# Editing a minibinder against a YgjP-like metallopeptidase

The target was a YgjP-like metallopeptidase domain-containing protein from Chloroflexota.

Target sequence: MINKIALLDLIGLTNDESELFNVRHSLKASRLIINSSPQNGLEIVLPRHYDDLWVKNIVVSRRSWIKARIGKHMIERTKIKPCVIHLEAIEFKRLVHYQYGEGQIKVKDTGEKIIVSGDISDDYKVLESLQCWLQDISLRHLVPIVEKASKRHGFSVNKTRVRFLKTIWGSCSINRNISLNRNLLFFPGEIVDYVIHHELTHLKVMDHSETFWRELRKIFPDAQLMRLQLRNLEKIRVPLWAAF

Starting binder: MDVRVAYRPIDNGIEAIFLREDNSRVRVIIHGDEDVEITVEDAVDLLEDELEFLIEDGLLPSGVRRYVFERLD

This is the structural model for those sequences.
């Protein structure tokens, strides 16, 4: 099975460039697909059935184009540093100021603005620092919401984590562990509540059957409306600086 | 020495089996969104979290081993 490592040597990417190169296997794809975006970089989607040499030949024939697209995405990412951060779920809005200095990058919330200070010459390190800050504020706000909803409805959660997830807003494991997307705070609070109640309902029903939806509606009657609103907002509410 | 863990997609999620040293099995199922396939990167991240939880809960041994996740099918 071809993976990212098998193709990297054929293209000749730097370590930084390789973070923007991905390989995914799809049971639904009927042919090789190349996707390209600033948030996901360059992605090769392999169909269910393929020949290894055929894939390698395509990648080699396109390697200059692949490198050029990755380079463009790297540049696009350097232009996405926020001027304002708006976390609607918690009514949090701050202007962002960048202060050049020496030493480790620090992100400080003064209550009126966010100050990003230190050796901020490297845009990727600035974005990583902001993403770490977002991770921390999301953990602080999302975990208590899970705990409160869990207590109110009589659920027993083992562990709760907050992390970046590319395509899902939350997950629940058979071992009663819940993960939530760190980017949830960009949405209205009702949508955050919907996602959390959705994952809590998996503690009772581990699939998406009619039983699951019936149980979810008992504790969150507006579930269908919030699901539709999440679908409408998910591609526009999350700023690119937070989406990788 | 790396410990290799196979995982596979299932409807709305992923499934993995962790092997203990005595060859007994710890089965993990993680559900995501019904409309969205979990990416390889998300799957690895979620399985690494679950591994950490299993170790903390005493279901897998702690140590300096490195786990490597491989997608089946």
């Amino acid at each position: 099975m071809i993976n990212k490592i098998a193709l990297l040597d054929l293209i000749g990417l730097t370590n930084d460039e390789s973070e923007l190169f991905n390989v995914r296997h799809s049971l639904k794809a009927s042919r090789l697909i190349i996707n390209s975006s600033p948030q996901n970089g360059l992605e090769i989607v392999l169909p269910r059935h393929y020949d290894d040499l055929w894939v390698k030949n395509i990648v080699v024939s396109r390697r200059s184009w692949i490198k050029a697209r990755i380079g463009k995405h790297m540049i696009e990412r350097t232009k996405i540093k926020p001027c304002v951060i708006h976390l609607e779920a918690i009514e949090f809005k701050r202007l962002v100021h960048y202060q050049y200095g020496e030493g480790q990058i620090k992100v400080k919330d003064t209550g009126e603005k966010i100050i990003v200070s230190g050796d901020i010459s490297d845009d990727y390190k600035v974005l990583e620092s902001l993403q770490c800050w977002l991770q921390d504020i999301s953990l602080r706000h999302l975990v208590p919401i899970v705990e409160k909803a869990s207590k109110r409805h009589g659920f027993s959660v083992n562990k709760t984590r907050v992390r970046f997830l590319k395509t899902i807003w939350g997950s629940c494991s058979i071992n009663r562990n819940i993960s939530l997307n760190r980017n949830l705070l960009f949405f209205p609070g009702e949508i955050v509540d919907y996602v959390i109640h959705h994952e809590l309902t998996h503690l009772k029903v581990m699939d998406h059957s009619e039983t699951f939806w019936r149980e979810l509606r008992k504790i969150f009657p507006d579930a269908q409306l919030m699901r539709l609103q999440l679908r409408n907002l998910e591609k526009i509410r999350v700023p690119l600086w937070a989406a990788f | 020495m790396d410990v290799r863990v196979a995982y596979r997609p299932i409807d709305n999620g992923i499934e993995a089996i962790f092997l203990r040293e005595d060859n007994s099995r710890v089965r993990v199922i993680i559900h995501g969104d019904e409309d969205v396939e979990i990416t390889v990167e998300d799957a690895v991240d979620l399985l690494e979290d679950e591994l950490e939880f299993l170790i903390e809960d005493g279901l897998l041994p702690s140590g300096v081993r490195r786990y490597v996740f491989e997608r089946l099918d």

All structures and binding outcomes described here were computed, and none was measured.

1. The first variant carried H31Q, in the binder's third strand. H31 paired its backbone with target C172, lay against target M206 and hydrogen-bonded to that residue's backbone. The edit was predicted to be beneficial, and this variant became the reference. Q31 kept the strand pairing and the M206 contact while reaching target H202 and hydrogen-bonding to H208. Binder I29 also gained contact with M206, and binder E34 with W213. A flexible amide probably fitted among these side chains more easily than a rigid ring.

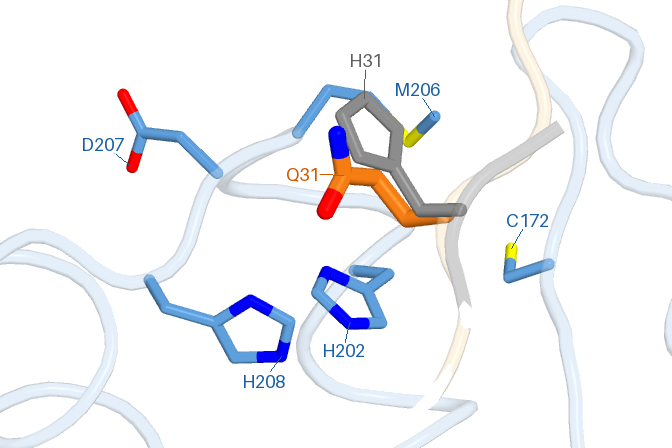
H31Q, with the old side chain in gray, the new one in orange and target C172, H202, M206, D207 and H208 in blue. Only one of the repeated predictions is pictured each time, with dashes for its possible hydrogen bonds; a bond that most other predictions lack is treated as absent in the text.

2. E34P+D35G altered the loop after that strand. Binder E34 rested against target H208 and W213 and formed a salt bridge with R227, while D35 bridged to R227 and R231. The pair was predicted to be neutral, so the reference stood. P34 lay against target H198, H208, W213 and R227, but G35 made no lasting contact, and binder G32 lost its backbone hydrogen bond to H208. The proline's nonpolar contacts may have offset the lost charge pairs.

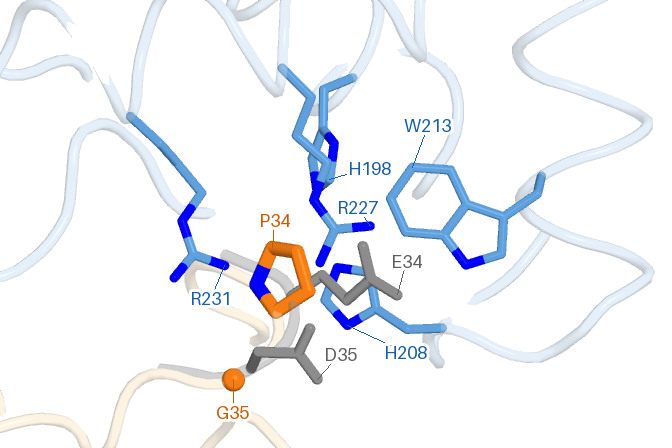
E34P+D35G near target H198, H208, W213, R227 and R231.

3. E34P was then tried alone, replacing the glutamate that touched target H208, W213 and R227. Again the predicted effect was neutral, and the edit was not kept. The proline met H198, H208 and W213, at the cost of the salt bridge and the G32 hydrogen bond. The similar results with and without D35G suggested that binder D35 contributed little.

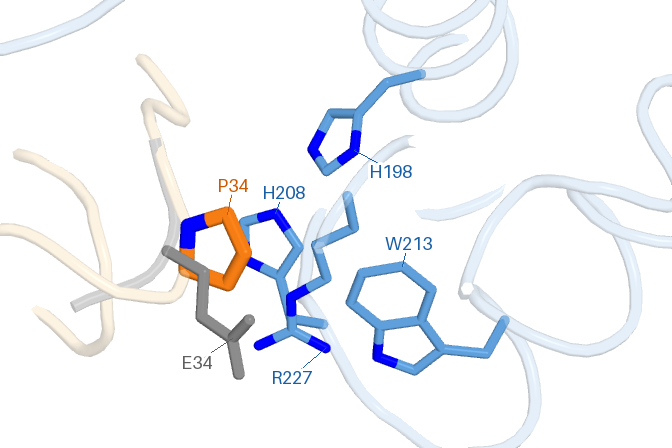
E34P beside target H198, H208, W213 and R227.

4. L60M changed a binder loop residue that had no persistent contact with the target. It was predicted to be deleterious and was dropped. M60 did not engage the target either, so the contacts offered no explanation.

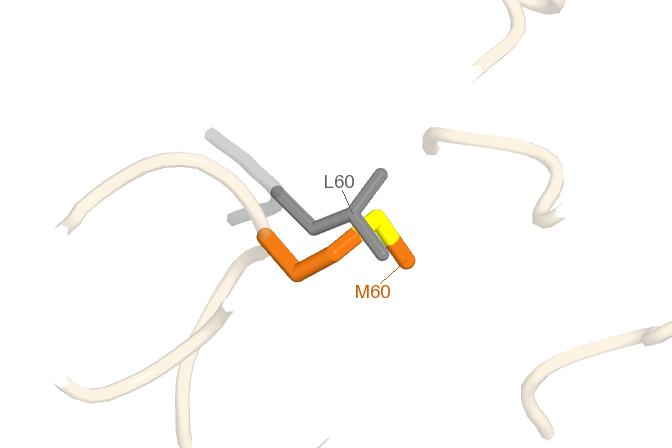
L60M, with no target residue near enough to be drawn.

5. E34Q+D42Y+L46M combined the loop position facing target H208, W213 and R227 with two positions in the binder's helix. D42 lay against target L165 and K166 and hydrogen-bonded to the K166 backbone and to both backbone and side chain of T167. L46 touched target L165 and S171. The prediction was strongly deleterious, leaving the reference unchanged. The variant could not be placed reliably on the target. A bulky tyrosine would struggle to reproduce the aspartate's close hydrogen bonds, but that edit could not be separated from the other two.

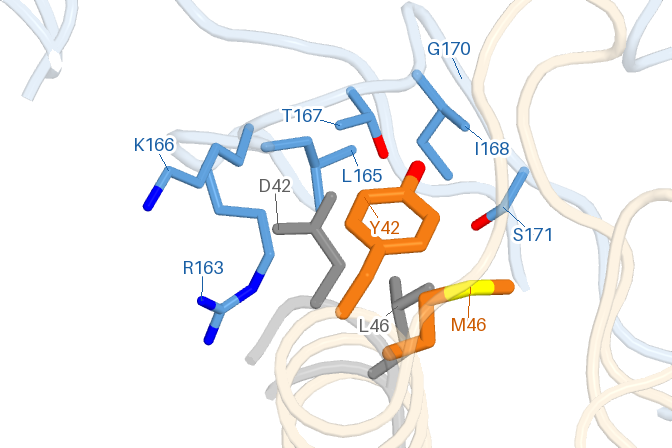
D42Y and L46M, with target R163, L165, K166, T167, I168 and S171.

6. E50P+F53I lay further along the helix. Binder E50 hydrogen-bonded to target S173, N175 and N177, and F53 lay across K159, R161 and N177. Together the edits were predicted to be severely deleterious, and neither was retained. The binder adopted a different pose, in which neither new residue held on to the target. Proline lacks the carboxylate and tends to disrupt a helix, while isoleucine lacks a flat face to lay against long basic side chains. Either could have contributed.

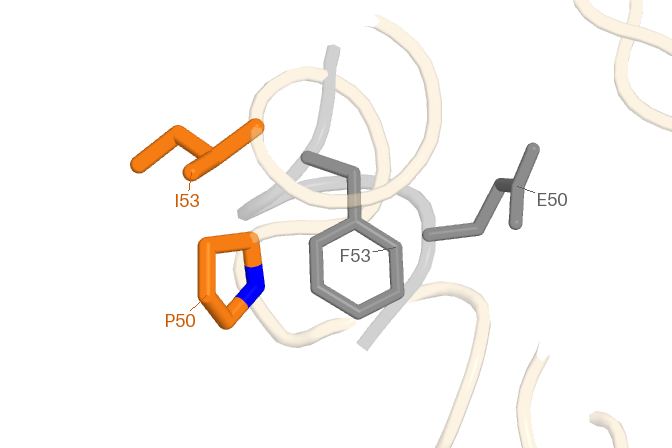
Close-up of E50P+F53I, with no target residue within drawing range.

7. E34K+D35Q+D57Y replaced three acidic binder residues. E34 and D35 formed the loop's salt bridges to target R227 and, for D35, R231. In the helix, D57 hydrogen-bonded to target N158 and paired with K159. This combination was predicted to be highly deleterious and was discarded. No trustworthy binding mode emerged. Removing three negative charges and adding a positive one plausibly clashed with so basic a surface, though the individual effects remained unknown.

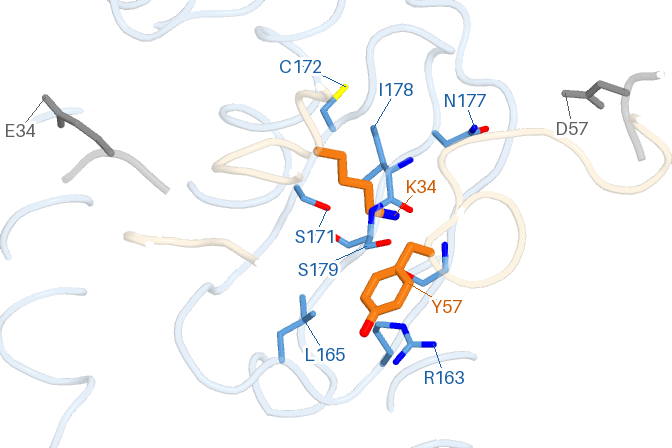
D57Y and E34K, with target residues including R161, R163, L165, S171 and N177.

8. L46Y+F53E+L54S changed three hydrophobic residues of the binder's helix. L46 contacted target L165 and S171, F53 covered K159, R161 and N177, and L54 only grazed N175. A large deleterious effect was predicted, and the reference stayed. The modelled placement was too uncertain to read new contacts from. Crowding at position 46, loss of the aromatic ring at 53 and poorer internal packing at 54 were all possible causes.

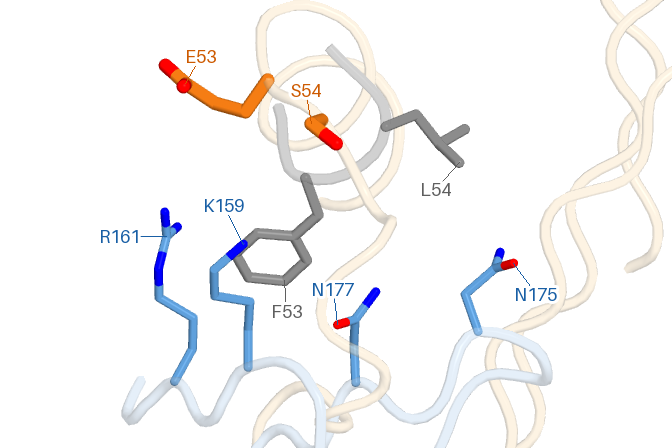
F53E and L54S, with target K159, R161, N175 and N177.

9. N12S+D73N paired a loop edit with one at the binder's C terminus. N12 touched and hydrogen-bonded to target H208, whereas D73 had no regular partner on the target. The variant was predicted to be beneficial and took over as the reference, with Q31 retained. S12 only brushed H208, and N73 remained unengaged. The contacts did not account for the gain, and neither edit was tested alone.

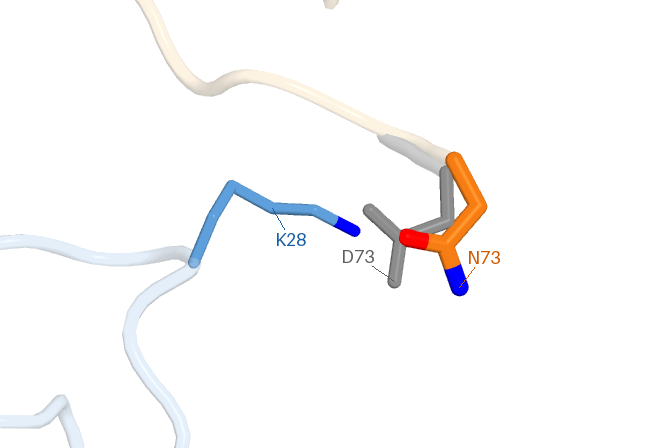
D73N, with target K28.

10. Q31Y returned to the third strand. In the current reference, binder Q31 paired with target C172, touched H202 and M206, and hydrogen-bonded to the M206 backbone. The substitution was predicted to be strongly deleterious, so glutamine stayed. Y31 preserved the strand pairing and both nonpolar contacts but lost the bond to M206. Binder I29 also lost M206, and binder D33 lost its contacts with I168 and W169, although D35 gained a salt bridge to R231. With glutamine favored over histidine and tyrosine faring badly, this site seemed to prefer a slender polar side chain to a ring.

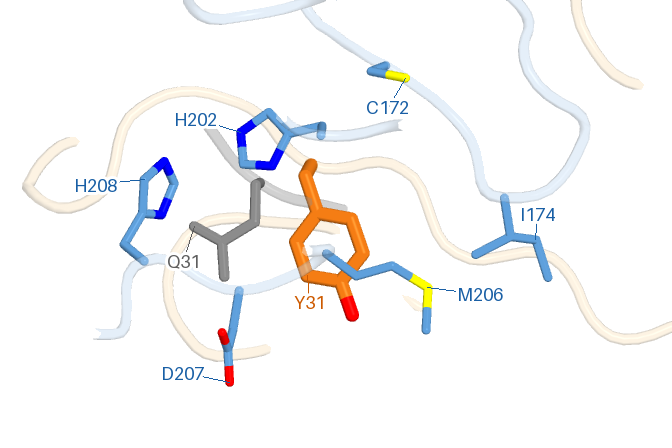
Q31Y among target C172, I174, H202, M206, D207 and H208.

11. E41R+E56L replaced glutamates toward opposite ends of the binder's helix. E41 formed a salt bridge with target K166, and E56 with target K159. The predicted outcome was severely deleterious, and the pair was set aside. The binder no longer had a dependable modelled position. Neither new side chain could pair with a lysine, and R41 might have repelled K166, although the two effects were not tested separately.

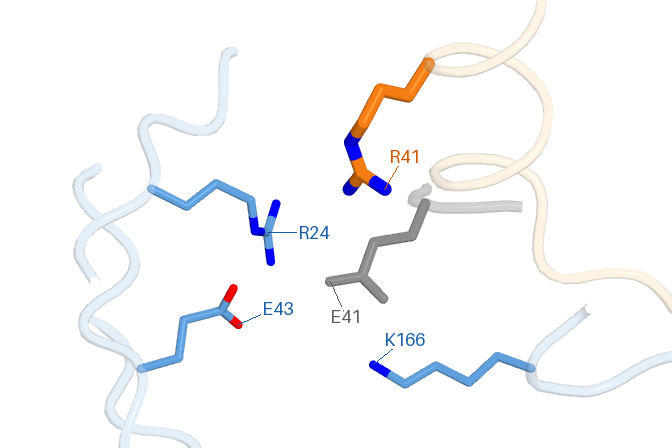
E41R, with target residues including R24 and K166.

12. I29L+D33N+E50P spanned strand, loop and helix. Binder I29 paired its backbone with target I174 and touched I174 and M206. D33 contacted I168 and hydrogen-bonded to the W169 backbone, close to the like-charged target E199. E50 bonded to S173, N175 and N177. The set was predicted to be highly deleterious and was not adopted. No credible complex was obtained, so any relief of repulsion by N33 could not be judged. Both variants containing E50P had fared badly, which made the helical proline a suspect without isolating it.

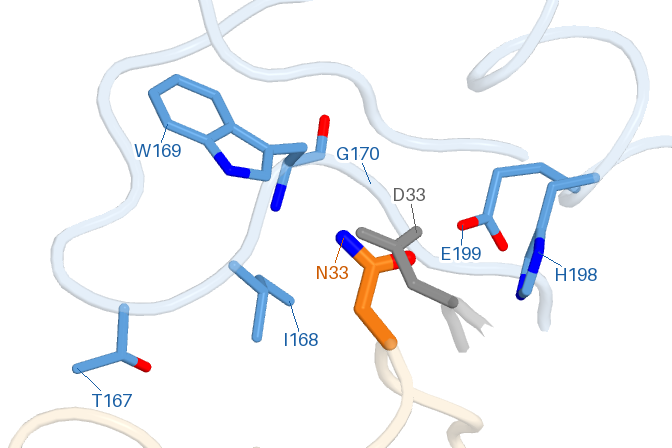
D33N, with target T167, I168, W169, G170, H198 and E199.

13. E34P was retested on the reference that now included S12 and N73. Binder E34 still touched target H208 and W213 and paired with R227. This time the edit was predicted to be deleterious, and the glutamate remained. P34 again met H198, H208 and W213 without the salt bridge. Binder S12 gained a hydrogen bond to H208 and D35 engaged R231, while D33 lost its bond to W169 and its closeness to E199. Proline therefore looked like a trade that at best broke even, perhaps depending on how the neighboring loop residues settled.

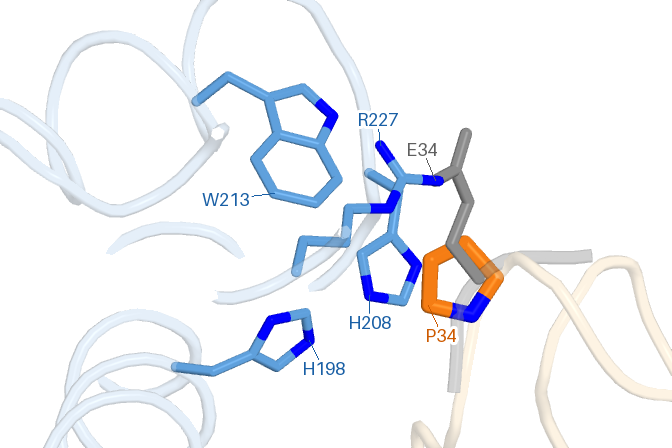
E34P on the later reference, with target H198, H208, W213 and R227.

14. P9L+D35G+T39S altered the binder's first strand and two loop positions. P9 had no stable target contact, D35 by now only skimmed target R227, and T39 rested against target T167. The combination was predicted to be beneficial and became the reference. Neither L9 nor G35 engaged the target, but S39 kept the T167 contact and added a hydrogen bond to it through its own backbone. Binder Q31 regained its bond to H208, while L46 lost contact with S171. Smaller loop residues may have let the chain settle closer to T167, and leucine may have suited the strand better than proline, but no single edit could be credited.

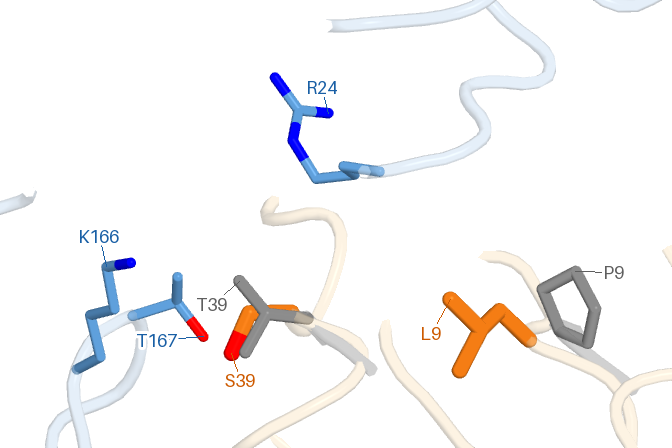
T39S and P9L, with target R24, K166 and T167.

15. L72I changed a residue near the binder's C terminus that made no sustained target contact. The prediction was neutral, and the reference was kept. I72 likewise stayed clear of the target, as suited a conservative exchange outside the interface.

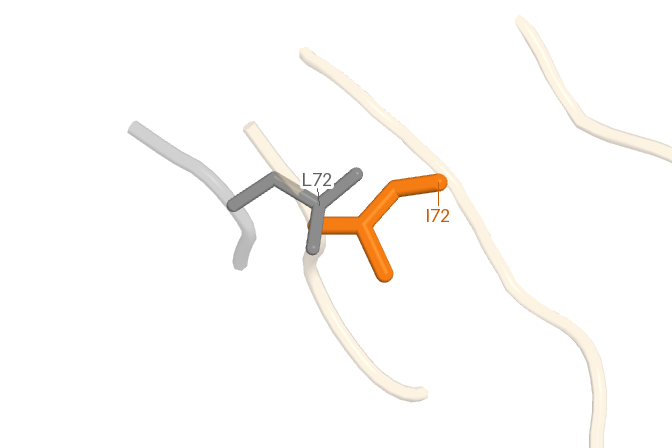
L72I, with no target residue close enough to be shown.

The best design was variant 14, carrying P9L+N12S+H31Q+D35G+T39S+D73N. It was predicted to be far better than the starting binder, with a confidently modelled interface.

Final binder: MDVRVAYRLIDSGIEAIFLREDNSRVRVIIQGDEGVEISVEDAVDLLEDELEFLIEDGLLPSGVRRYVFERLN

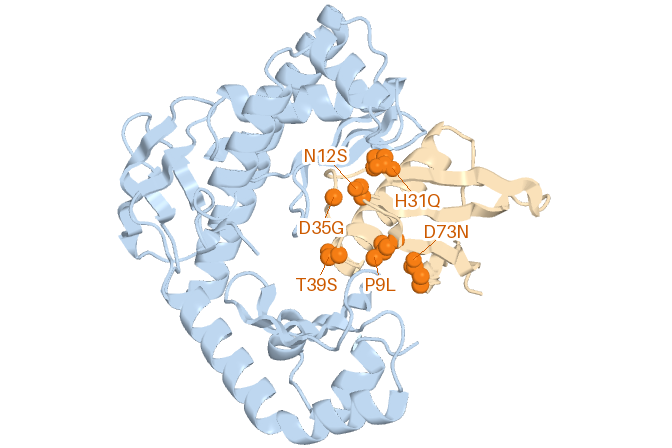
The final complex, with the target in pale blue, the binder in pale orange and side chains that differ from the start as orange spheres.

The predictions favored a binder whose third strand paired with target C172 and I174 through positions 31 and 29. Position 29 supplied a hydrophobic side chain against I174 and M206. At position 31, the only site improved by a single edit, they favored glutamine, which reached target H202, M206 and H208. In the following loop, binder E34 was the safer choice facing H208, W213 and R227, the acid at 35 was dispensable, and serine suited position 39 beside T167.

Along the helix, the favored designs offered acids to the target's basic surface: binder E41 to K166, D45 and D49 to R163, D49 and E52 to R161, and E56 and D57 to K159. Binder D42 hydrogen-bonded to target K166 and T167, and E50 to S173, N175 and N177. Binder L46 and F53 provided nonpolar cover for L165 and for the side chains of K159 and R161. Support for these helix residues came from modelled contacts and combined edits, so their individual importance remained uncertain. The predictions argued against a bulky aromatic at 31, and against combinations that stripped or reversed the helix's negative charges, put a proline at 50 or replaced its hydrophobic contact residues.